Variants of a minibinder against a YdhG-like protein

The target was a YdhG-like domain-containing protein from Parapedobacter.

Target sequence: MESAKKTSFNNVDEYLASVADAKQRSILERVRTTIKRTVPDAEETISYQMPAYRYHGILLYFAAWKNHWGLYPASNSIKETFRDELAHYKQTKGAIQFPWDDPFPDALLIKLIKKRVEENRTATQVNGAANFKTKK

Starting binder sequence: GLEDLIIDYNMVMDIYEEAHKEYIENAGSKAKPEMSMMRFVKKVLKELKILIAEEKIRLIRAGELN

Computed backbone of the complex, before any changes:
Amino acid sequence: MESAKKTSFNNVDEYLASVADAKQRSILERVRTTIKRTVPDAEETISYQMPAYRYHGILLYFAAWKNHWGLYPASNSIKETFRDELAHYKQTKGAIQFPWDDPFPDALLIKLIKKRVEENRTATQVNGAANFKTKK
Amino acid sequence: GLEDLIIDYNMVMDIYEEAHKEYIENAGSKAKPEMSMMRFVKKVLKELKILIAEEKIRLIRAGELN
């Protein structure tokens, strides 16, 4: 059963089950657990066929790739605030890349999640007058 | 708003680039999953570019952008 990778997922459990490598799957389960412990009220879903979390807007996504897992988004504020902590990780315009073989970045991941929470809360208060939340 | 659309665009562009890299590294032997993902994401990128352009026009007309 090494058929093509499944590309349509209804929930994060299905996504994680599709990750064939047991070590990679365990790492991603740890990412999931860290997000849920840090932000218990976050809504967990699938978006762009990736695990996605919402808390006062889009909080985070993560995904498995061949040589790393990715954390999204990588805002300029994140990159500036955590410049030293992120210095040895590859960063793109949209992502921070964590090699599978690196030690799990427990403390850094928690800090990144909390920074995203802060960004969402600040953006919500500045844009809180927007009435997009009220729909019939 | 506009900044959220740009953040989404950058994220989806990264997803496209990762899928494309994996497709190339496997010499195209990874069949439909990477190609299907790339086609889907490429369509999303085109739609996001349109939404970004429309939001910029809206802001210009509202006097909030030059």
């Amino acid at each position: 059963m090494e058929s093509a990778k499944k590309t349509s997922f209804n929930n994060v459990d299905e996504y994680l089950a599709s990750v064939a490598d047991a070590k990679q799957r365990s790492i991603l389960e740890r990412v999931r657990t860290t997000i849920k412990r840090t932000v218990p009220d976050a809504e967990e879903t699938i978006s762009y066929q990736m695990p996605a979390y919402r808390y006062h807007g889009i909080l985070l996504y993560f995904a498995a790739w061949k040589n790393h897992w990715g954390l999204y988004p990588a805002s300029n504020s994140i990159k500036e605030t955590f410049r030293d902590e992120l210095a040895h990780y590859k960063q793109t315009k949209g992502a921070i890349q964590f090699p599978w073989d690196d030690p799990f970045p427990d403390a850094l991941l928690i800090k990144l999640i909390k920074k995203r929470v802060e960004e969402n809360r600040t953006a919500t208060q500045v844009n809180g007058a927007a009435n997009f939340k009220t729909k019939k | 708003g506009l900044e959220d659309l740009i953040i989404d665009y950058n994220m989806v562009m990264d997803i496209y680039e990762e899928a494309h890299k994996e497709y190339i590294e496997n010499a195209g032997s990874k069949a439909k999953p990477e190609m299907s993902m790339m086609r889907f994401v490429k369509k999303v990128l085109k739609e996001l570019k349109i939404l970004i352009a429309e939001e910029k026009i809206r802001l210009i007309r509202a006097g909030e952008l030059n």

All structures and outcomes here were predicted by a computer model, and none was tested in an experiment.

The first step, D14S in the binder's first helix, gave a predicted gain. The aspartate had hydrogen bonded to target Y72 and T92. Serine kept the bond to T92, rested against Y72 and added a bond to the backbone of target G94. The binder also shifted, moving its M11 from target Y48 to P73. A smaller side chain probably let the helix settle closer to the target loop. This variant became the parent sequence, the base for further changes.

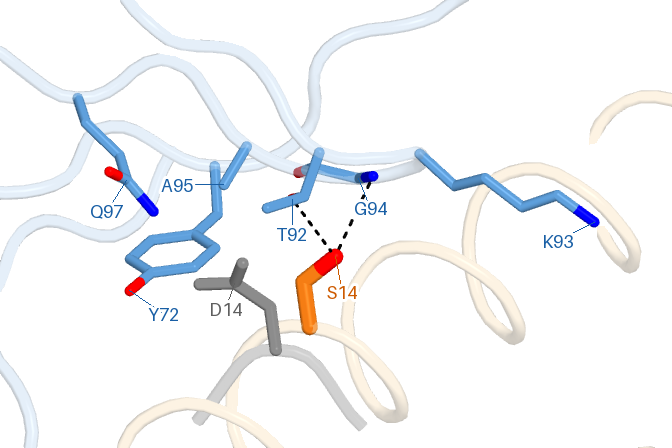
D14S is shown near target Y72, T92 and G94, with the old side chain gray, the new one orange and target residues blue. Throughout, dashed lines are the polar contacts of just the one model drawn; the text follows the consensus of the predictions, so the two can differ.

F40A, in the second helix, left predicted binding about the same and was not kept. The phenylalanine's contact with target Y48 disappeared, while binder M37 gained one with target M50, which may have compensated.

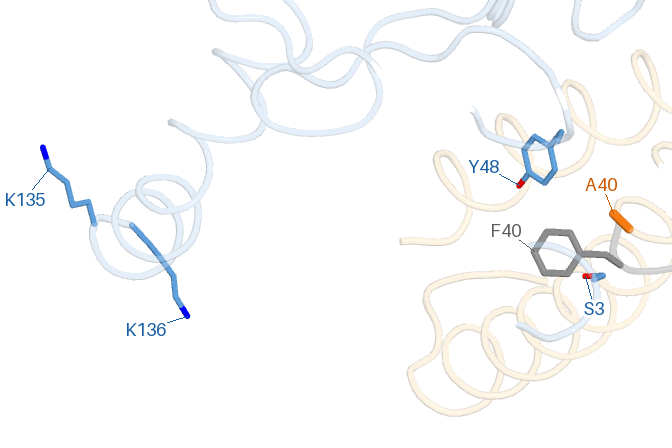
F40A is shown with target Y48.

E18R/V44R made a better predicted binder, and both changes were carried forward. Binder position 18 lay against target W65 and H68 before and after, and position 44 stayed on target Y48. Arginine can lie favorably along aromatic rings, but the unchanged contacts did not reveal which change helped.

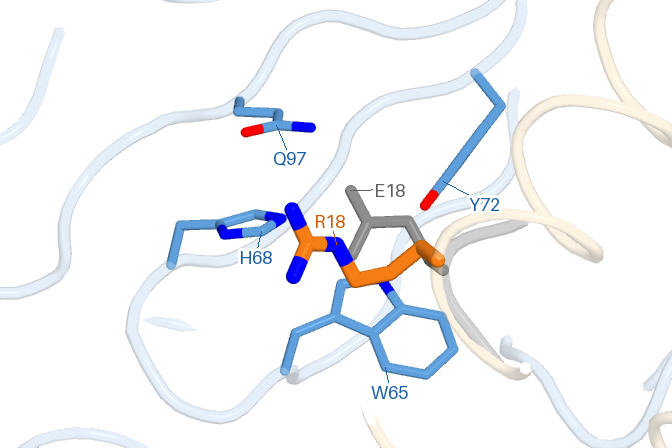
E18R is shown beside target W65, H68, Y72 and Q97.

The reversal R44V caused a large predicted loss, so arginine stayed. Valine still touched target Y48, but binder V41 no longer did. Since R18 was still present, the previous gain appeared to depend on replacing V44.

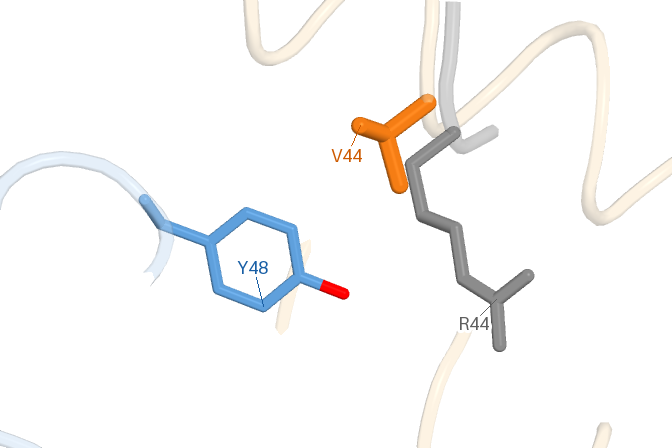
R44V is shown next to target Y48.

With I15Y/E22W, the modelled interaction got much weaker, and the pair was dropped. In the parent sequence, I15 sat against target M50 and Y72, while E22 lay along target W65 and K66 and hydrogen bonded to the K66 backbone. The variant could not be placed reliably on the target. Crowding or loss of that bond was plausible, but neither change was tested alone.

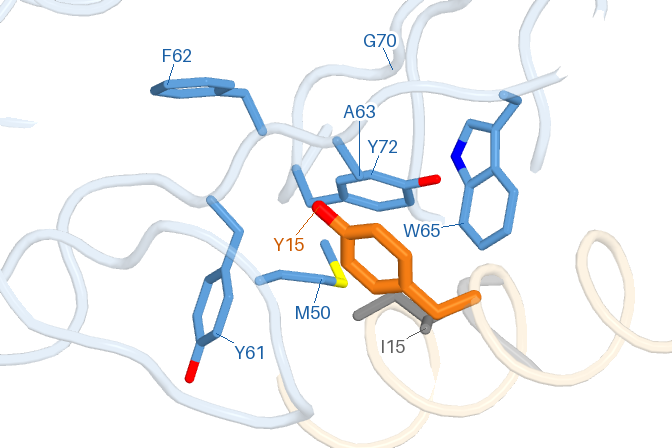
I15Y is overlaid on the earlier pose, among target M50, Y61, W65 and Y72.

R44G made little difference to the prediction, and the parent sequence stood. Glycine only grazed target Y48, while binder F40 picked up target Q49. The arginine side chain thus seemed dispensable, and the contacts did not explain why valine had fared so much worse than glycine.

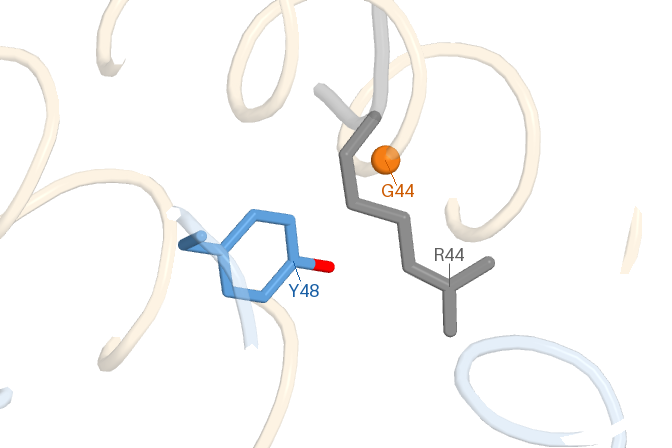
R44G is shown with target Y48.

S14Y/E22Y was a far poorer predicted binder and was set aside. No dependable binding arrangement emerged. The changes removed the serine that bonded to target T92 and G94 and the glutamate that bonded to target K66. A tyrosine ring may not have fitted in the serine's place, though either change could have been responsible.

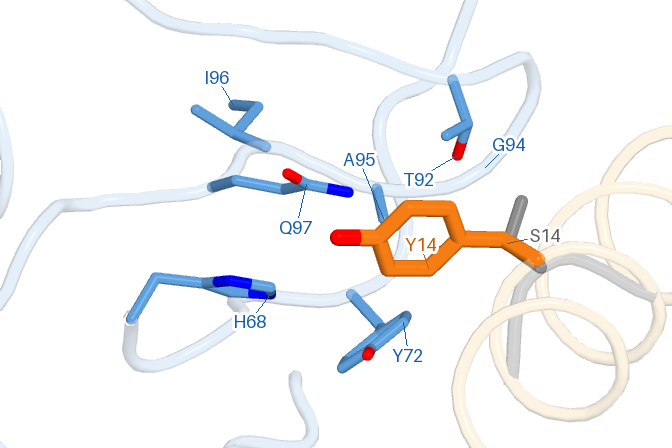
S14Y is overlaid on the earlier pose, near target Y72, T92, G94 and Q97.

The next step, M11T, was neutral in the model and was not adopted. Methionine had reached target I58, Y61, Y72 and P73, whereas the shorter threonine reached only the two tyrosines. Contact with those rings was apparently enough.

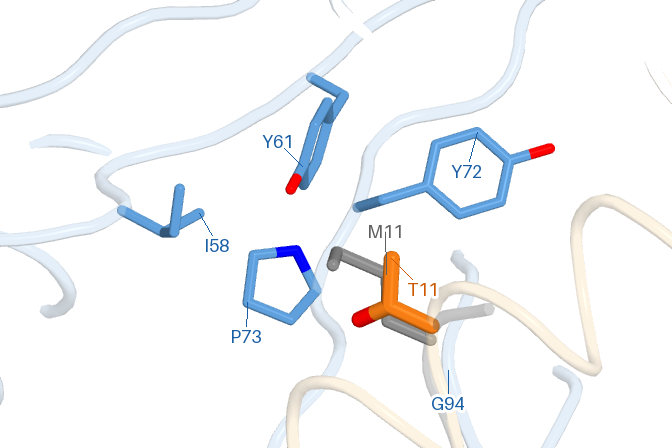
M11T is shown among target I58, Y61, Y72 and P73.

D8E/P33L brought a predicted gain and entered the parent sequence. The longer glutamate rested on target I58, which aspartate had hardly reached. Leucine spread across target T7, F9 and Q49, where proline had only brushed T7, and binder F40 also met Q49. Both changes plausibly buried more surface, so the credit could not be assigned to one.

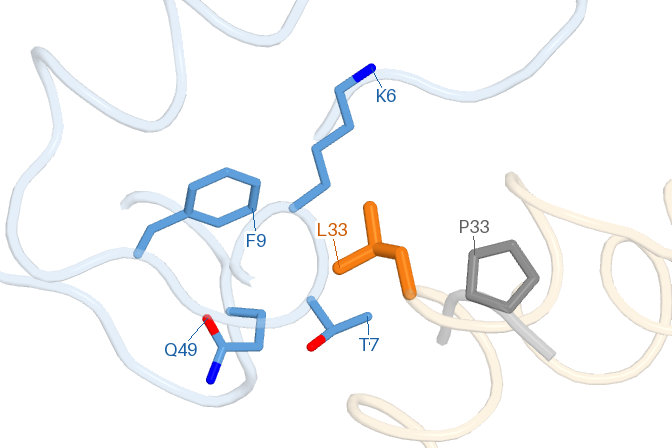
P33L is shown beside target T7, F9 and Q49.

S14R/L33F produced a large predicted loss and was discarded. Phenylalanine kept the leucine's three target partners. Arginine lay on target T92, G94 and A95, but lost both of serine's hydrogen bonds and its contact with target Y72. That made position 14 the likelier cause, without clearing L33F.

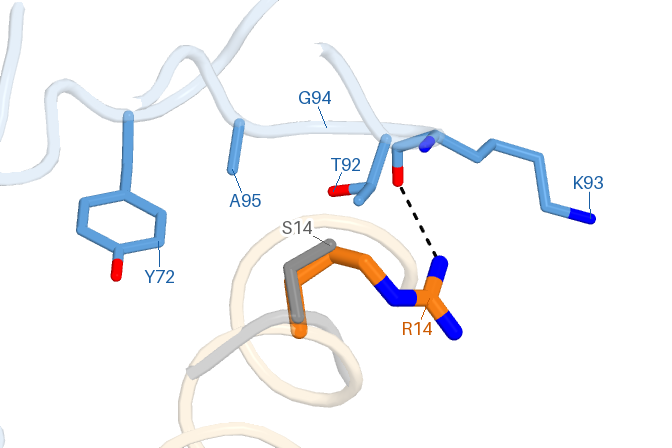
S14R is shown with target Y72, T92, G94 and A95.

S14L/R44P greatly weakened the modelled interaction and was not retained. The model found no trustworthy placement for the binder. Leucine had no hydroxyl to offer target T92 and G94, and proline could have distorted the second helix where it faced target Y48. The two effects could not be separated.

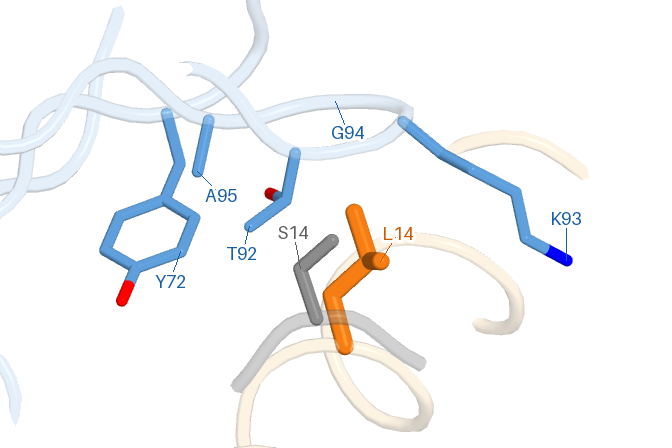
S14L is shown near target Y72, T92 and G94.

M11E made a much poorer predicted binder, so methionine remained. The binder took up a different pose, with the glutamate against target W65 and hydrogen bonded to target H68, Y72 and Q97. The methionine's site among target I58, Y61, Y72 and P73 was largely nonpolar and probably could not accommodate a charge. The new hydrogen bonds did not make up for leaving it.

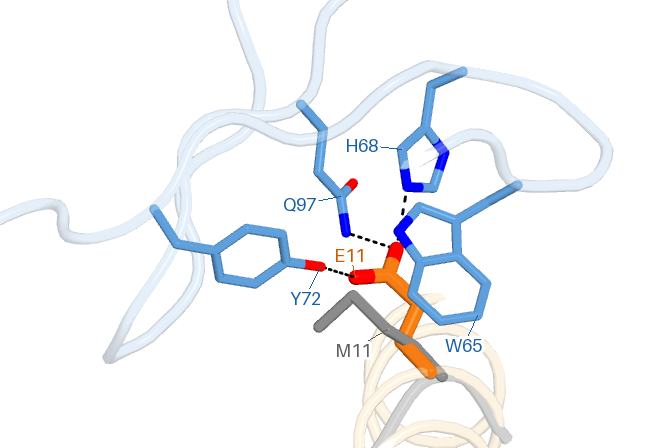
M11E is shown with target W65, H68, Y72 and Q97, with the old binder overlaid on the new pose.

V41Y led to a predicted loss and was left behind. Tyrosine kept the valine's contact with target Y48 and added a bond to its backbone. The binder shifted, bringing its E8, M11 and R44 into new interactions with Y48, but its L33 came off target F9 and Q49, and its M37 also left Q49. The larger ring seemed to gain contacts around Y48 at the expense of more useful ones.

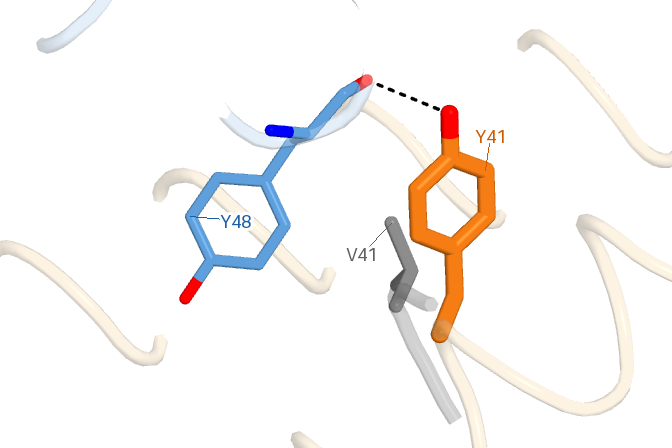
V41Y is shown against target Y48.

After S14D/F40Q, predicted binding was essentially level, and the parent sequence was unchanged. Aspartate bonded to target Y72 and T92 again but gave up the bond to the G94 backbone. Glutamine left target Q49 and bonded to the backbone of target Y48, while binder K32 reached target T7. Given the first step, a cost at position 14 may have cancelled a benefit at 40.

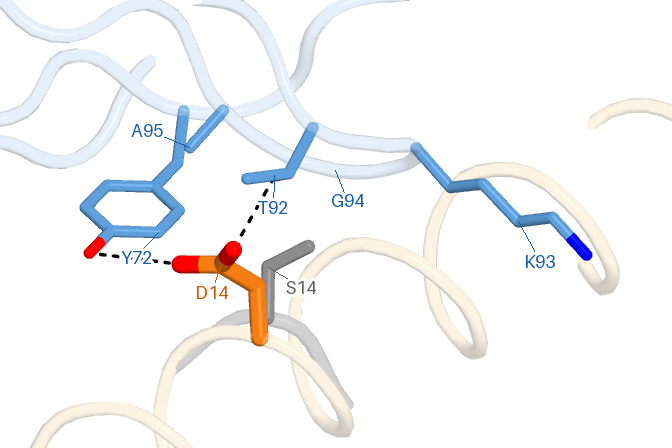
S14D is shown beside target Y72, T92 and G94.

D4F yielded neither a predicted gain nor a loss and was not kept. Phenylalanine lay on target E119, N120 and A123, where aspartate had only skimmed A123. Extra contact with this target helix appeared to add little.

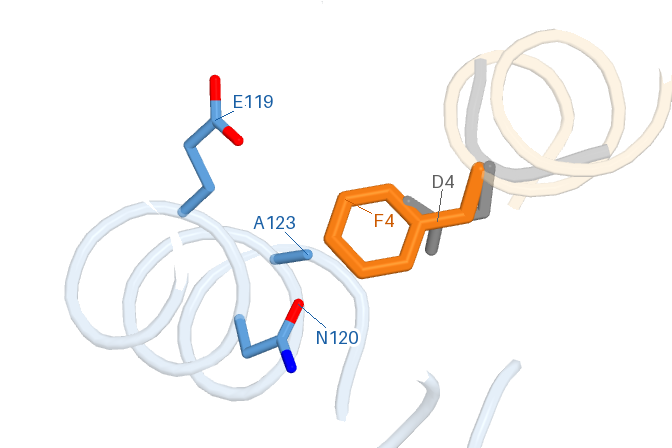
D4F is shown with target E119, N120 and A123.

With F40Q/V41T, the modelled interaction got stronger, and the pair joined the parent sequence. Glutamine again traded contact with target Q49 for a bond to the Y48 backbone, and binder K32 again met target T7. Threonine, close to valine in size, stayed against Y48. The added hydrogen bond was a plausible source of the gain, although neither change was tried alone.

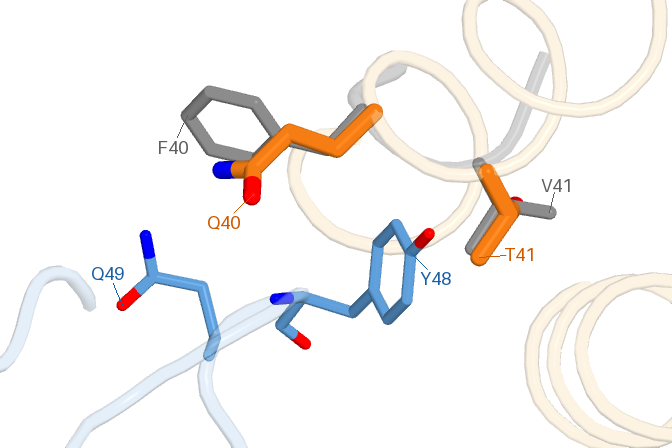
F40Q/V41T is shown next to target Y48 and Q49.

R18M was about as good a predicted binder as the parent sequence, which kept its arginine. Methionine touched the same target residues, W65 and H68, suggesting that a positive charge was not needed there.

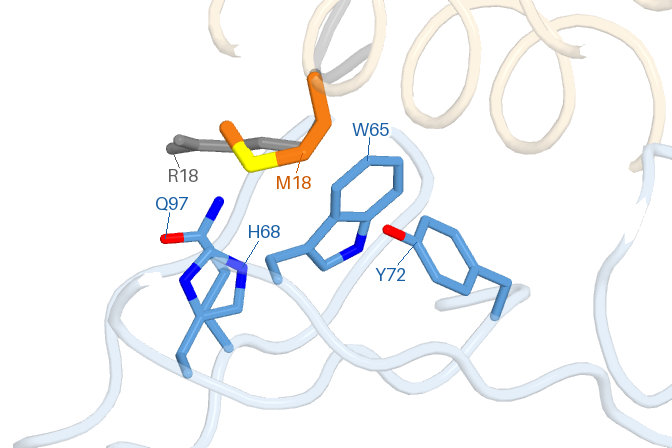
R18M is shown near target W65 and H68.

R18M/K30Y left the modelled interaction much as it was and was not taken forward. M18 again lay on target W65 and H68. Tyrosine removed a positive charge close to target K5 but made no lasting contact of its own, so any repulsion between the two lysines was probably minor.

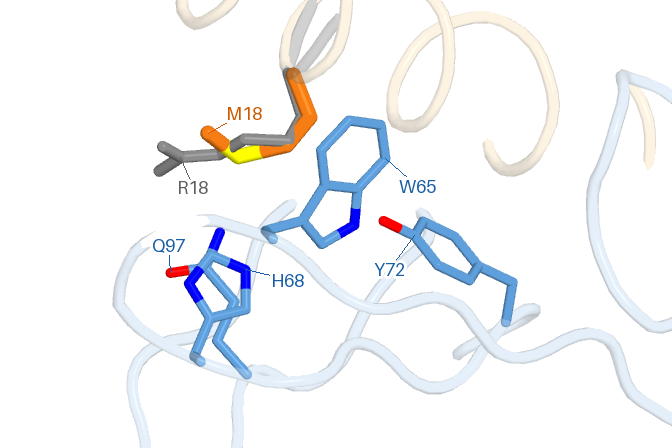
The R18M change of R18M/K30Y is shown with target W65, H68, Y72 and Q97.

D4Q/R18G had no clear effect on predicted binding, and the parent sequence was retained. Glutamine settled on target A123, while glycine lost target H68 and scarcely reached W65. Binder I15 gained a contact with target Y48. Either the side chain at position 18 contributed little, or the new contacts offset its removal.

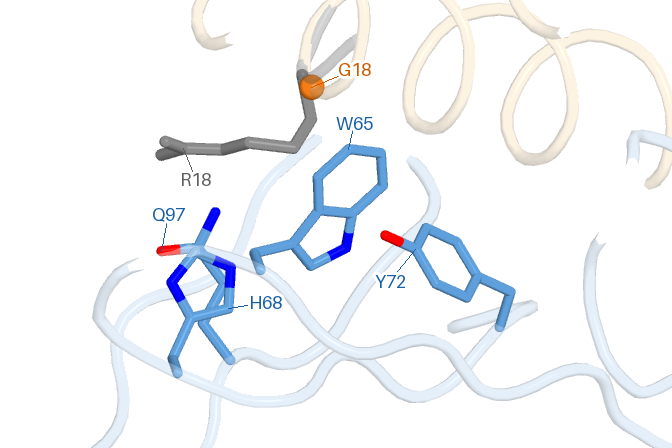
R18G is shown beside target W65 and H68.

The best design overall carried D8E/S14 in place of the starting D8/D14, together with E18R/P33L/F40Q/V41T/V44R. It was a far better predicted binder than the start, and its interface was modelled with confidence.

Final binder sequence: GLEDLIIEYNMVMSIYERAHKEYIENAGSKAKLEMSMMRQTKKRLKELKILIAEEKIRLIRAGELN

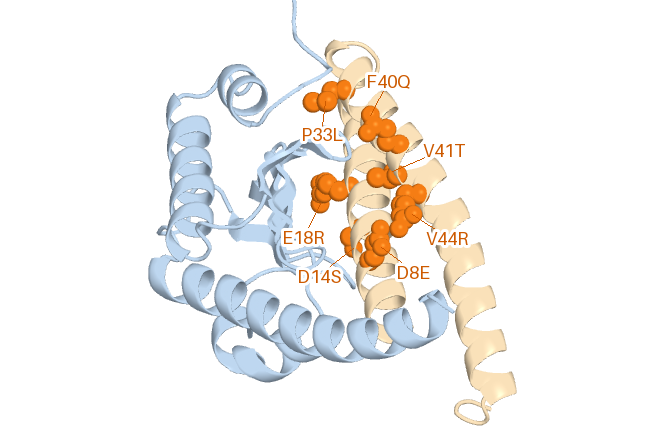
The whole final complex is shown with the target pale blue, the binder pale orange and the side chains that differ from the start as orange spheres.

On the binder's first helix, the predictions favored a small polar side chain at position 14, with serine bonding to target T92 and the G94 backbone. Position 11 suited an uncharged residue, methionine or threonine, against target Y61 and Y72. Binder I15 on target M50 and Y72, and binder E22 on target W65 and K66, looked worth preserving, though they were only changed in pairs. The longer side chains of binder E8 and L33 were favored together, reaching target I58 and target T7, F9 and Q49 respectively. Around target Y48, the model preferred a second helix with Q40 bonding to the backbone, a compact T41, and arginine or even glycine at 44. Binder positions 4, 18 and 30 tolerated the replacements tried in the later steps. The predictions argued against glutamate at 11, tyrosine at 41 and valine at 44, and against every pair of changes that put a bulky residue at 14 or aromatic rings at both 15 and 22.